# Tuning a nanobody against a VOC domain-containing protein

The target, a VOC domain-containing protein: MKRRIALTTLLVADYDAAIAWYTGALGFQVLEDRALGEGKRWVVIGPGSTQDAGLLLAQPADAAQQARIGDQTGGRVDHFLYTDDFWRDHAAMQAFGVEFLETPREEPYGTVAVFRDLYGTKWDLLEPKQ

The starting nanobody: QVQLQESGGGLVQPGGSLRLSCAASGFTFSDYGMSWVRQAPGEGREWVSYINANGDFTYYARSVKGRFTIARDNVKNTLYLLMDSLKSDDTAVYYCARFGKPKVGGRAEIHWGQGTQVTVSS

In silico complex, binder last:
Amino acid sequence: MKRRIALTTLLVADYDAAIAWYTGALGFQVLEDRALGEGKRWVVIGPGSTQDAGLLLAQPADAAQQARIGDQTGGRVDHFLYTDDFWRDHAAMQAFGVEFLETPREEPYGTVAVFRDLYGTKWDLLEPKQ
Amino acid sequence: QVQLQESGGGLVQPGGSLRLSCAASGFTFSDYGMSWVRQAPGEGREWVSYINANGDFTYYARSVKGRFTIARDNVKNTLYLLMDSLKSDDTAVYYCARFGKPKVGGRAEIHWGQGTQVTVSS
């Protein structure tokens, strides 16, 4: 059976600001960007590997969804960005201006630090133990 | 072509207030989300605040939340940062930033202003 979770939705206030921030801060690429009419777009971003899941950027359809920007998980870590070199990416992200919420930790599962994105959504940057 | 010009910086005492302005030209201002970014000497950049294109969503870094207010006037093509309760840690050059239009397979370009110095002296 060949199945995978291909996309997860990230609520954003502004497609272009989100694209610029995530590509600048996290080194992501725009994988797809197509107009769907009436100001809606199909925008997928990700690290660029064809094997990785992508993030589908979505603008809120109503006020309830707008209130969830930056808060899709009620303040829990929303996303986990795995890396093969934690300190390389941590340094590049800090130079871009990414807000890390803690000093990096060494855990049994890897080197990790929580960061906040443009909208205040929490992410883990994690280099897993081999 | 894209031009962003900050103003309103200066020397202020702790607890004081300043209002920064960023005049925008060379693009359709109301189509773009905008940010304020600051950089203290010897430090990396810090994304201070964000406002979306139509102004109905804002975000603030924890270091400034409750003290700073971002606003925009899409008629005058101007971005603002109202800074209250200033602390010495707020001393930095403050930049207006516009997010560029993305290309598939590439990264969007961010356009920066020249910056305005804010100095909070205790």
């Amino acid at each position: 059976m060949k199945r995978r979770i291909a996309l997860t939705t990230l609520l954003v206030a502004d497609y272009d600001a989100a694209i610029a921030w995530y590509t600048g801060a996290l080194g992501f690429q725009v994988l797809e960007d197509r107009a769907l009419g009436e100001g809606k777009r199909w925008v997928v971003i990700g690290p660029g590997s064809t094997q990785d899941a992508g993030l589908l950027l979505a603008q809120p359809a109503d006020a309830a969804q707008q209130a969830r920007i930056g808060d899709q998980t009620g303040g829990r870590v929303d996303h986990f960005l795995y890396t093969d070199d934690f300190w390389r990416d941590h340094a590049a992200m800090q130079a871009f201006g990414v807000e890390f919420l803690e000093t990096p930790r060494e855990e049994p599962y890897g080197t990790v630090a929580v960061f906040r994105d443009l909208y205040g959504t929490k992410w883990d940057l994690l280099e897993p133990k081999q | 072509q894209v031009q962003l010009q900050e103003s309103g910086g200066g020397l202020v005492q702790p607890g004081g207030s300043l209002r920064l302005s960023c005049a925008a030209s060379g693009f359709t201002f109301s189509d773009y989300g905008m940010s304020w970014v600051r950089q203290a000497p010897g430090e990396g950049r810090e994304w201070v605040s964000y406002i979306n294109a139509n102004g109905d969503f804002t975000y603030y870094a924890r270091s400034v939340k409750g003290r700073f207010t971002i606003a925009r006037d899409n008629v005058k093509n101007t971005l603002y940062l109202l800074m209250d309760s200033l602390k010495s840690d707020d001393t930095a050059v403050y930049y207006c930033a516009r997010f560029g239009k993305p290309k598939v397979g590439g990264r969007a370009e961010i356009h920066w202003g020249q910056g305005t110095q804010v100095t909070v002296s205790s």

The site centered on a target helix carrying A17, A20, W21 and T23. Around it lay a strand with V30 and E32, a loop with A13 and D14, and the hydrophobic F96 and L118. The nanobody engaged this surface through CDR2, CDR3 and part of its framework.

All structures and binding effects here were computed, not measured, and may be mistaken. Residues are numbered sequentially along each chain, without an antibody scheme. Every mutation was made in the nanobody, on the best design so far, called the parent sequence.

## 1. N54K/F57Y/G100S

In CDR2, F57 rested against target A13, while N54 had no lasting contact, nor did G100 in CDR3. Predicted affinity rose, and this mutant became the parent sequence.

Y57 reached across target A13, D14 and A17, whereas K54 and S100 found no steady partner. The tyrosine's broader footprint may have helped, though it was not tested alone.

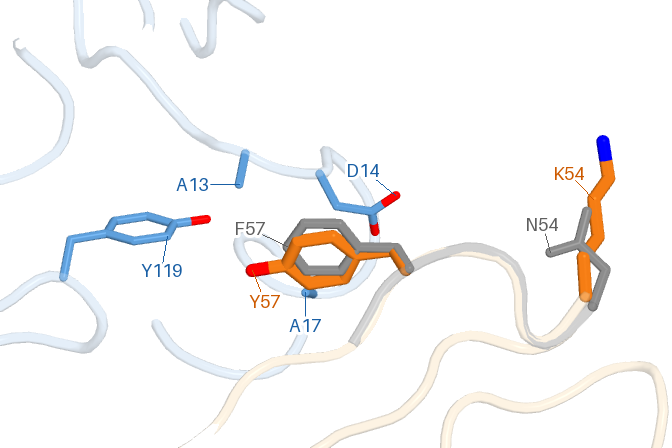
F57Y and N54K near target A13, D14, A17 and Y119, with the old binder laid onto the new pose (old side chains gray, new ones orange, target blue). Throughout, dashed lines are the polar contacts of just the one model drawn; the text goes by what most predictions agree on, which may be fewer bonds.

## 2. P102N

P102 in CDR3 sat against target I19 and V30. With asparagine there, the design ranked far lower, and proline stayed.

The mutant could not be placed reliably on the target. Asparagine is more polar and flexible than proline, so it may have cost both hydrophobic contact and loop shape.

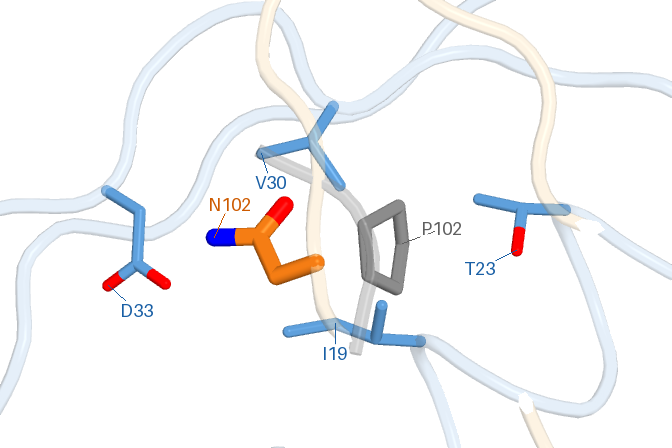
P102N laid onto the earlier pose, beside target I19, T23, V30 and D33.

## 3. G55T/F99A/K103R

F99 in CDR3 lay against target A20 and F96, K103 grazed target V30, and G55 in CDR2 had no steady partner. The mutant was expected to be a weaker binder and was dropped.

A99 only skimmed target D16 and A20, while T55 and R103 behaved like the residues they replaced. Lost aromatic packing was the visible difference, but any of the three mutations could have been responsible.

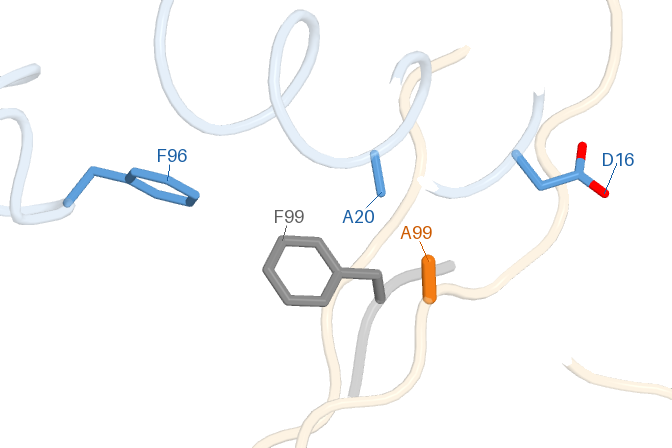
F99A with target D16, A20 and F96.

## 4. N52H/K101Y/V104F

N52 in CDR2 brushed target D14. In CDR3, K101 brushed target D16 and V104 leaned on target E32. The calculation strongly disfavored this combination, leaving the parent sequence unchanged.

No dependable binding arrangement emerged. Three new rings may have crowded the interface, but their separate effects were unresolved.

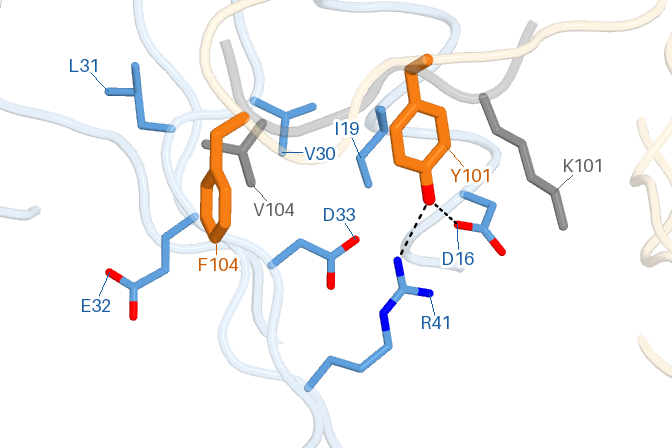
K101Y and V104F with target D16, I19, V30, L31, E32, D33 and R41.

## 5. Y50L/G106S/R107L

Y50 in CDR2 covered target A17. In CDR3, G106 shared a backbone hydrogen bond with target V30, and R107 lay along target T23 and G27, hydrogen bonding to the latter's backbone. The modelled interaction got weaker, so none of these mutations was kept.

The nanobody shifted, leaving both leucines with glancing contacts and S106 with nothing steady. Its Y57 lost target D14 and A17, and its Y59 lost target L118. New contacts with target P60, I69 and F96 apparently did not compensate.

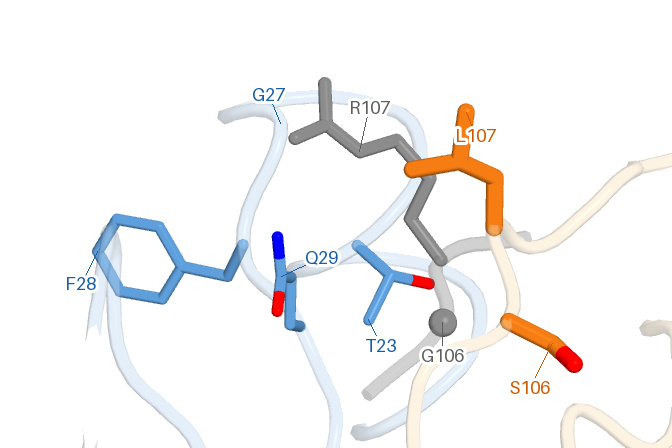
R107L and G106S with target T23, G27, F28 and Q29.

## 6. A108S

A108 in CDR3 nestled against target A20 and T23, its backbone hydrogen bonding to T23. Predicted affinity fell, and alanine was retained.

S108 also hydrogen bonded to target T23, and framework R45 picked up target A95, but the alanine's packing was gone. This spot on the helix seemed to suit a small nonpolar group better than a hydroxyl.

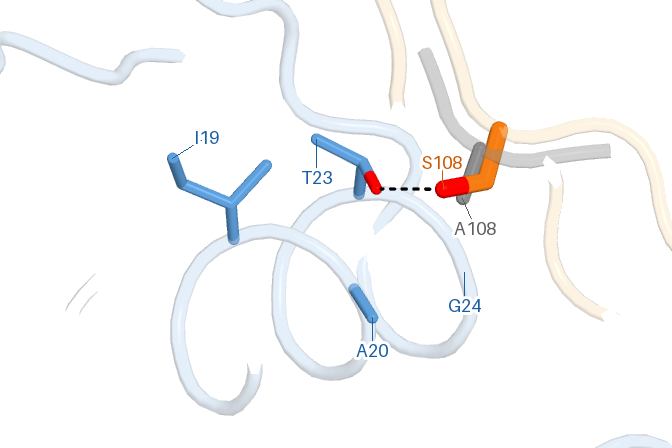
A108S with target I19, A20, T23 and G24.

## 7. Y57I/F99W/R107I

Y57 spanned target A13, D14 and A17, F99 met target A20 and F96, and R107 held target T23 and G27. The mutant ranked lower and was set aside.

W99 spread over target A17, A20, W21 and L118, but both isoleucines made only faint contact. Nanobody Y50 gained a hydrogen bond to target D14, while Y59 lost target L118 and framework E43 approached the like-charged target E99. The costs probably outweighed anything the larger ring offered.

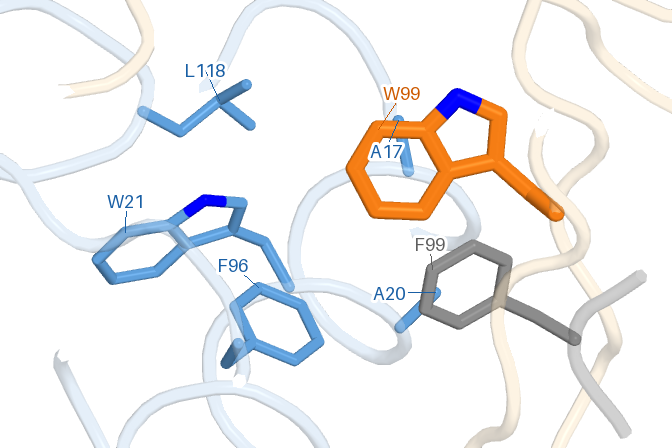
F99W with target A17, A20, W21, F96 and L118.

## 8. F99R/G106A/I110P

In CDR3, F99 touched target A20 and F96, I110 also touched F96, and G106 bonded to the backbone of target V30. Predicted affinity fell sharply, and the parent sequence stood.

The calculation found no convincing placement. A charge beside a hydrophobic patch, a proline's backbone constraint or the loss of a flexible glycine could each have contributed.

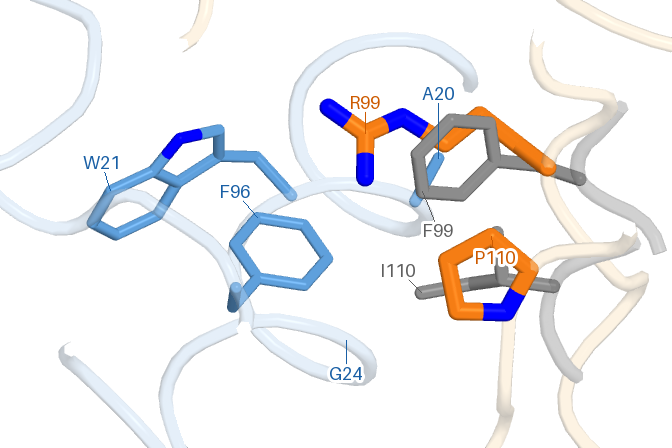
F99R and I110P with target A20, W21, G24 and F96.

## 9. K101Q/K103R/G106E

The two CDR3 lysines only grazed the target, K101 at D16 and K103 at V30, while G106 made its backbone hydrogen bond to target V30. The calculation favored this mutant, which became the parent sequence.

Neither Q101 nor E106 held a steady contact, and R103 still just brushed target V30. Nanobody P102 gained target T23 and lost V30, while R107 stopped packing against target T23 and G27. These contacts did not explain the gain, though they showed that the hydrogen bond at position 106 was dispensable here.

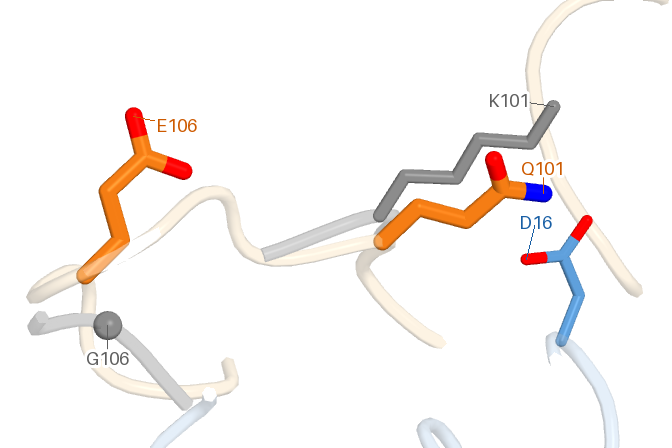
G106E and K101Q with target D16.

## 10. N52S

N52 in CDR2 made marginal contact with target D14. Predicted affinity was essentially unchanged, so asparagine stayed.

The shorter serine had no lasting contact, suggesting that the original one contributed little.

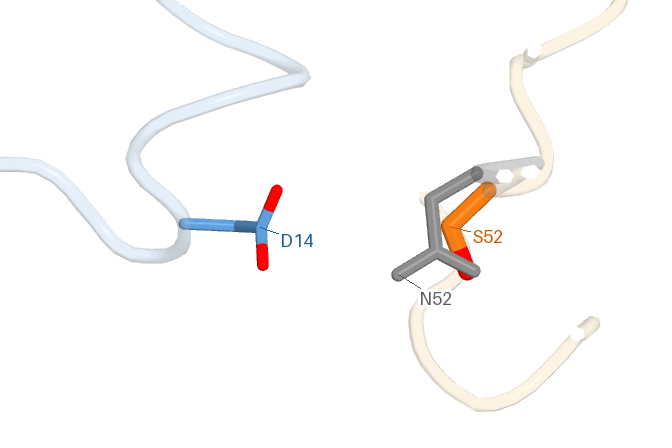
N52S with target D14.

## 11. F99A

F99, still against target A20 and F96, was now changed on its own. The mutant was expected to be a much stronger binder and became the parent sequence.

A99 hardly reached target A20, but its neighbor S100 now settled onto A20 and hydrogen bonded to target T23. Nanobody P102 lost target I19. Removing the ring may have let CDR3 sit better on the helix. The same mutation had ranked lower in mutant 3, which carried G55T and lacked K101Q/G106E, so either G55T masked the benefit or the benefit depended on the surrounding loop.

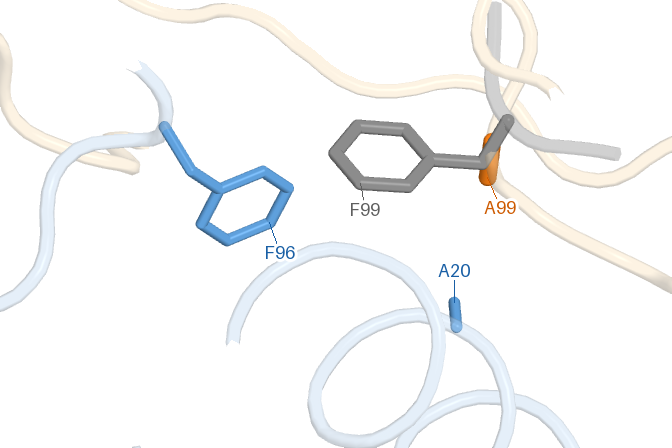
F99A with target A20 and F96.

## 12. Y57K/Y59I/P102L

Y57 covered target A13, D14 and A17. Y59, also in CDR2, lay against target L118 and hydrogen bonded to its backbone, while P102 touched target T23. The modelled interaction got much weaker, and the mutant was discarded.

Its position on the target was uncertain. Losing two tyrosines and a loop-stiffening proline plausibly undermined both CDRs at once.

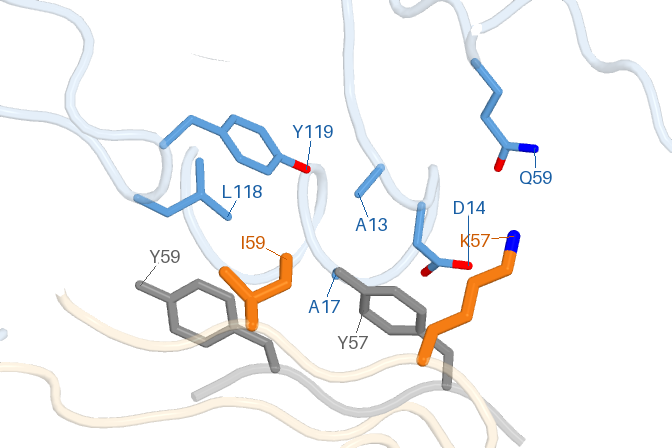
Y57K and Y59I with target A13, D14, A17, Q59, L118 and Y119.

## 13. Y57P/S100N/P102M

These mutations replaced Y57 over target A13, D14 and A17, S100 at target A20 and T23, and P102 beside that same threonine. The design ranked far below the parent sequence and was not kept.

No reliable complex was predicted. Proline may have distorted CDR2, and the larger CDR3 residues may have fitted the helix poorly.

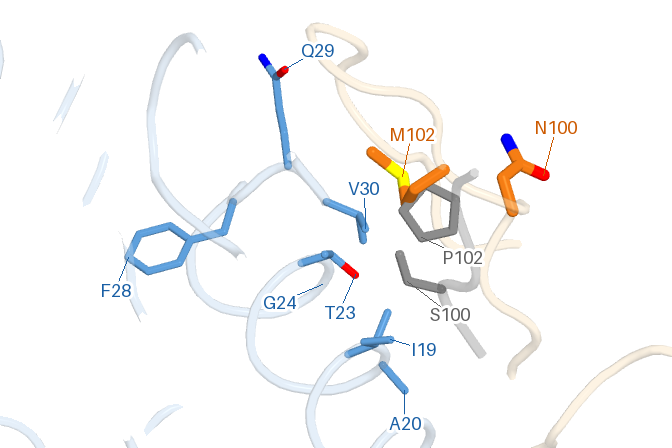
P102M and S100N laid onto the earlier pose, with target I19, A20, T23, G24, F28, Q29 and V30.

## 14. Y57P

Here only Y57, with its contacts to target A13, D14 and A17, was replaced. Predicted affinity dropped steeply, so tyrosine remained.

P57 kept just target D14. Proline lacks the aromatic ring's reach and restricts the backbone, and either could explain the loss. This mutation alone might have accounted for mutant 13.

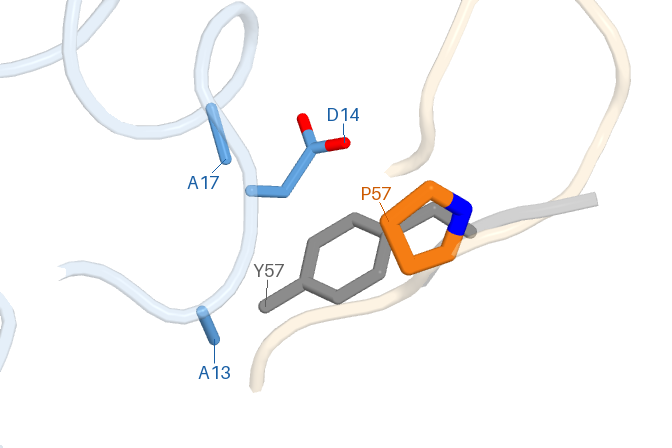
Y57P with target A13, D14 and A17.

## 15. Y57F/S100G/R103K

Three positions reverted to their starting residues. Y57 had covered target A13, D14 and A17, S100 had engaged target A20 and T23, and R103 had skimmed target V30. The calculation disfavored the reversal, and the parent sequence was retained.

F57 kept the tyrosine's partners and K103 resembled the arginine, but G100 lost the hydrogen bond to target T23 and scarcely met A20. Nanobody Y50 also lost target A20, while P102 regained target I19. Serine's removal was a plausible cause, although it was not isolated.

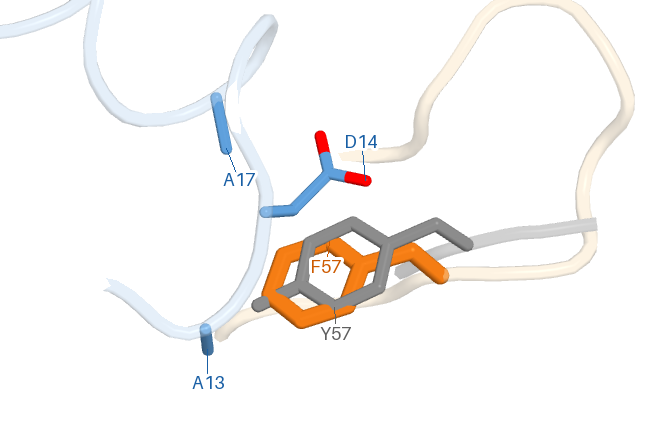
Y57F with target A13, D14 and A17.

## 16. Y50I/Y57F/V104P

Y50 rested on target A17 and A20, Y57 on target A13, D14 and A17, and V104 on target L31 and E32. This mutant was expected to be a far weaker binder and was rejected.

The nanobody adopted a different pose, with I50 against target A13, L118 and Y119, and F57 against target A13, Q59 and P60. P104 had no stable contact. Loosening the hold on both helix and strand may have cost the original orientation.

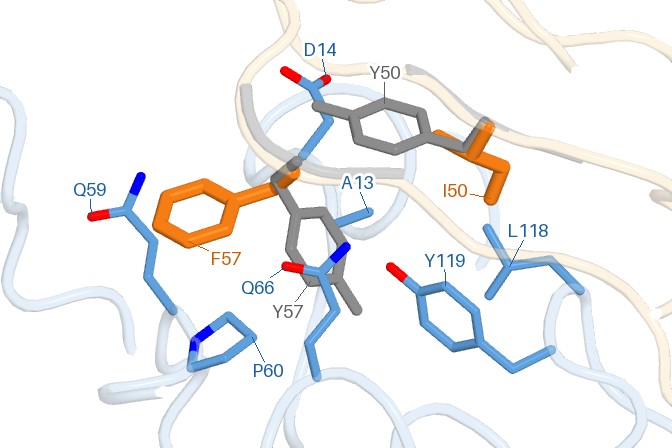
Y50I and Y57F, with the old binder laid onto the new pose, near target A13, D14, Q59, P60, Q66, L118 and Y119.

## What this target wants

The best design was mutant 11, carrying N54K/F57Y/F99A/G100S/K101Q/K103R/G106E. It ranked far higher than the start, and its interface was predicted with confidence.

Its sequence: QVQLQESGGGLVQPGGSLRLSCAASGFTFSDYGMSWVRQAPGEGREWVSYINAKGDYTYYARSVKGRFTIARDNVKNTLYLLMDSLKSDDTAVYYCARASQPRVGERAEIHWGQGTQVTVSS

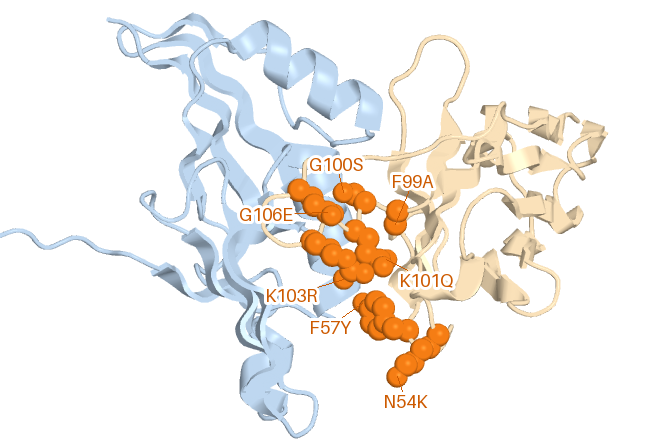
The final complex, with the target pale blue, the nanobody pale orange and side chains that differ from the start as orange spheres.

The predictions favored an aromatic CDR2: Y50 on target A17 and A20, Y57 across target A13, D14 and A17, and Y59 on target L118. The evidence was clearest at position 57, though tyrosine's advantage over phenylalanine was never isolated. Nanobody W47 and I110 added hydrophobic contacts around target F96.

Along the helix, the calculation preferred compact CDR3 residues: alanine at 99, serine at 100 hydrogen bonding to target T23, proline at 102 and alanine at 108. At the strand, nanobody V104 met target L31 and E32, while G105, never varied, bonded to the backbone of target V30.

The changes to avoid, by these predictions, were proline at 57, asparagine at 102 and serine at 108, along with combinations that stripped rings from CDR2 or replaced V104. Extra bulk was no guarantee of higher predicted affinity: the largest favorable step came from trimming a ring, after which its small neighbor engaged the helix.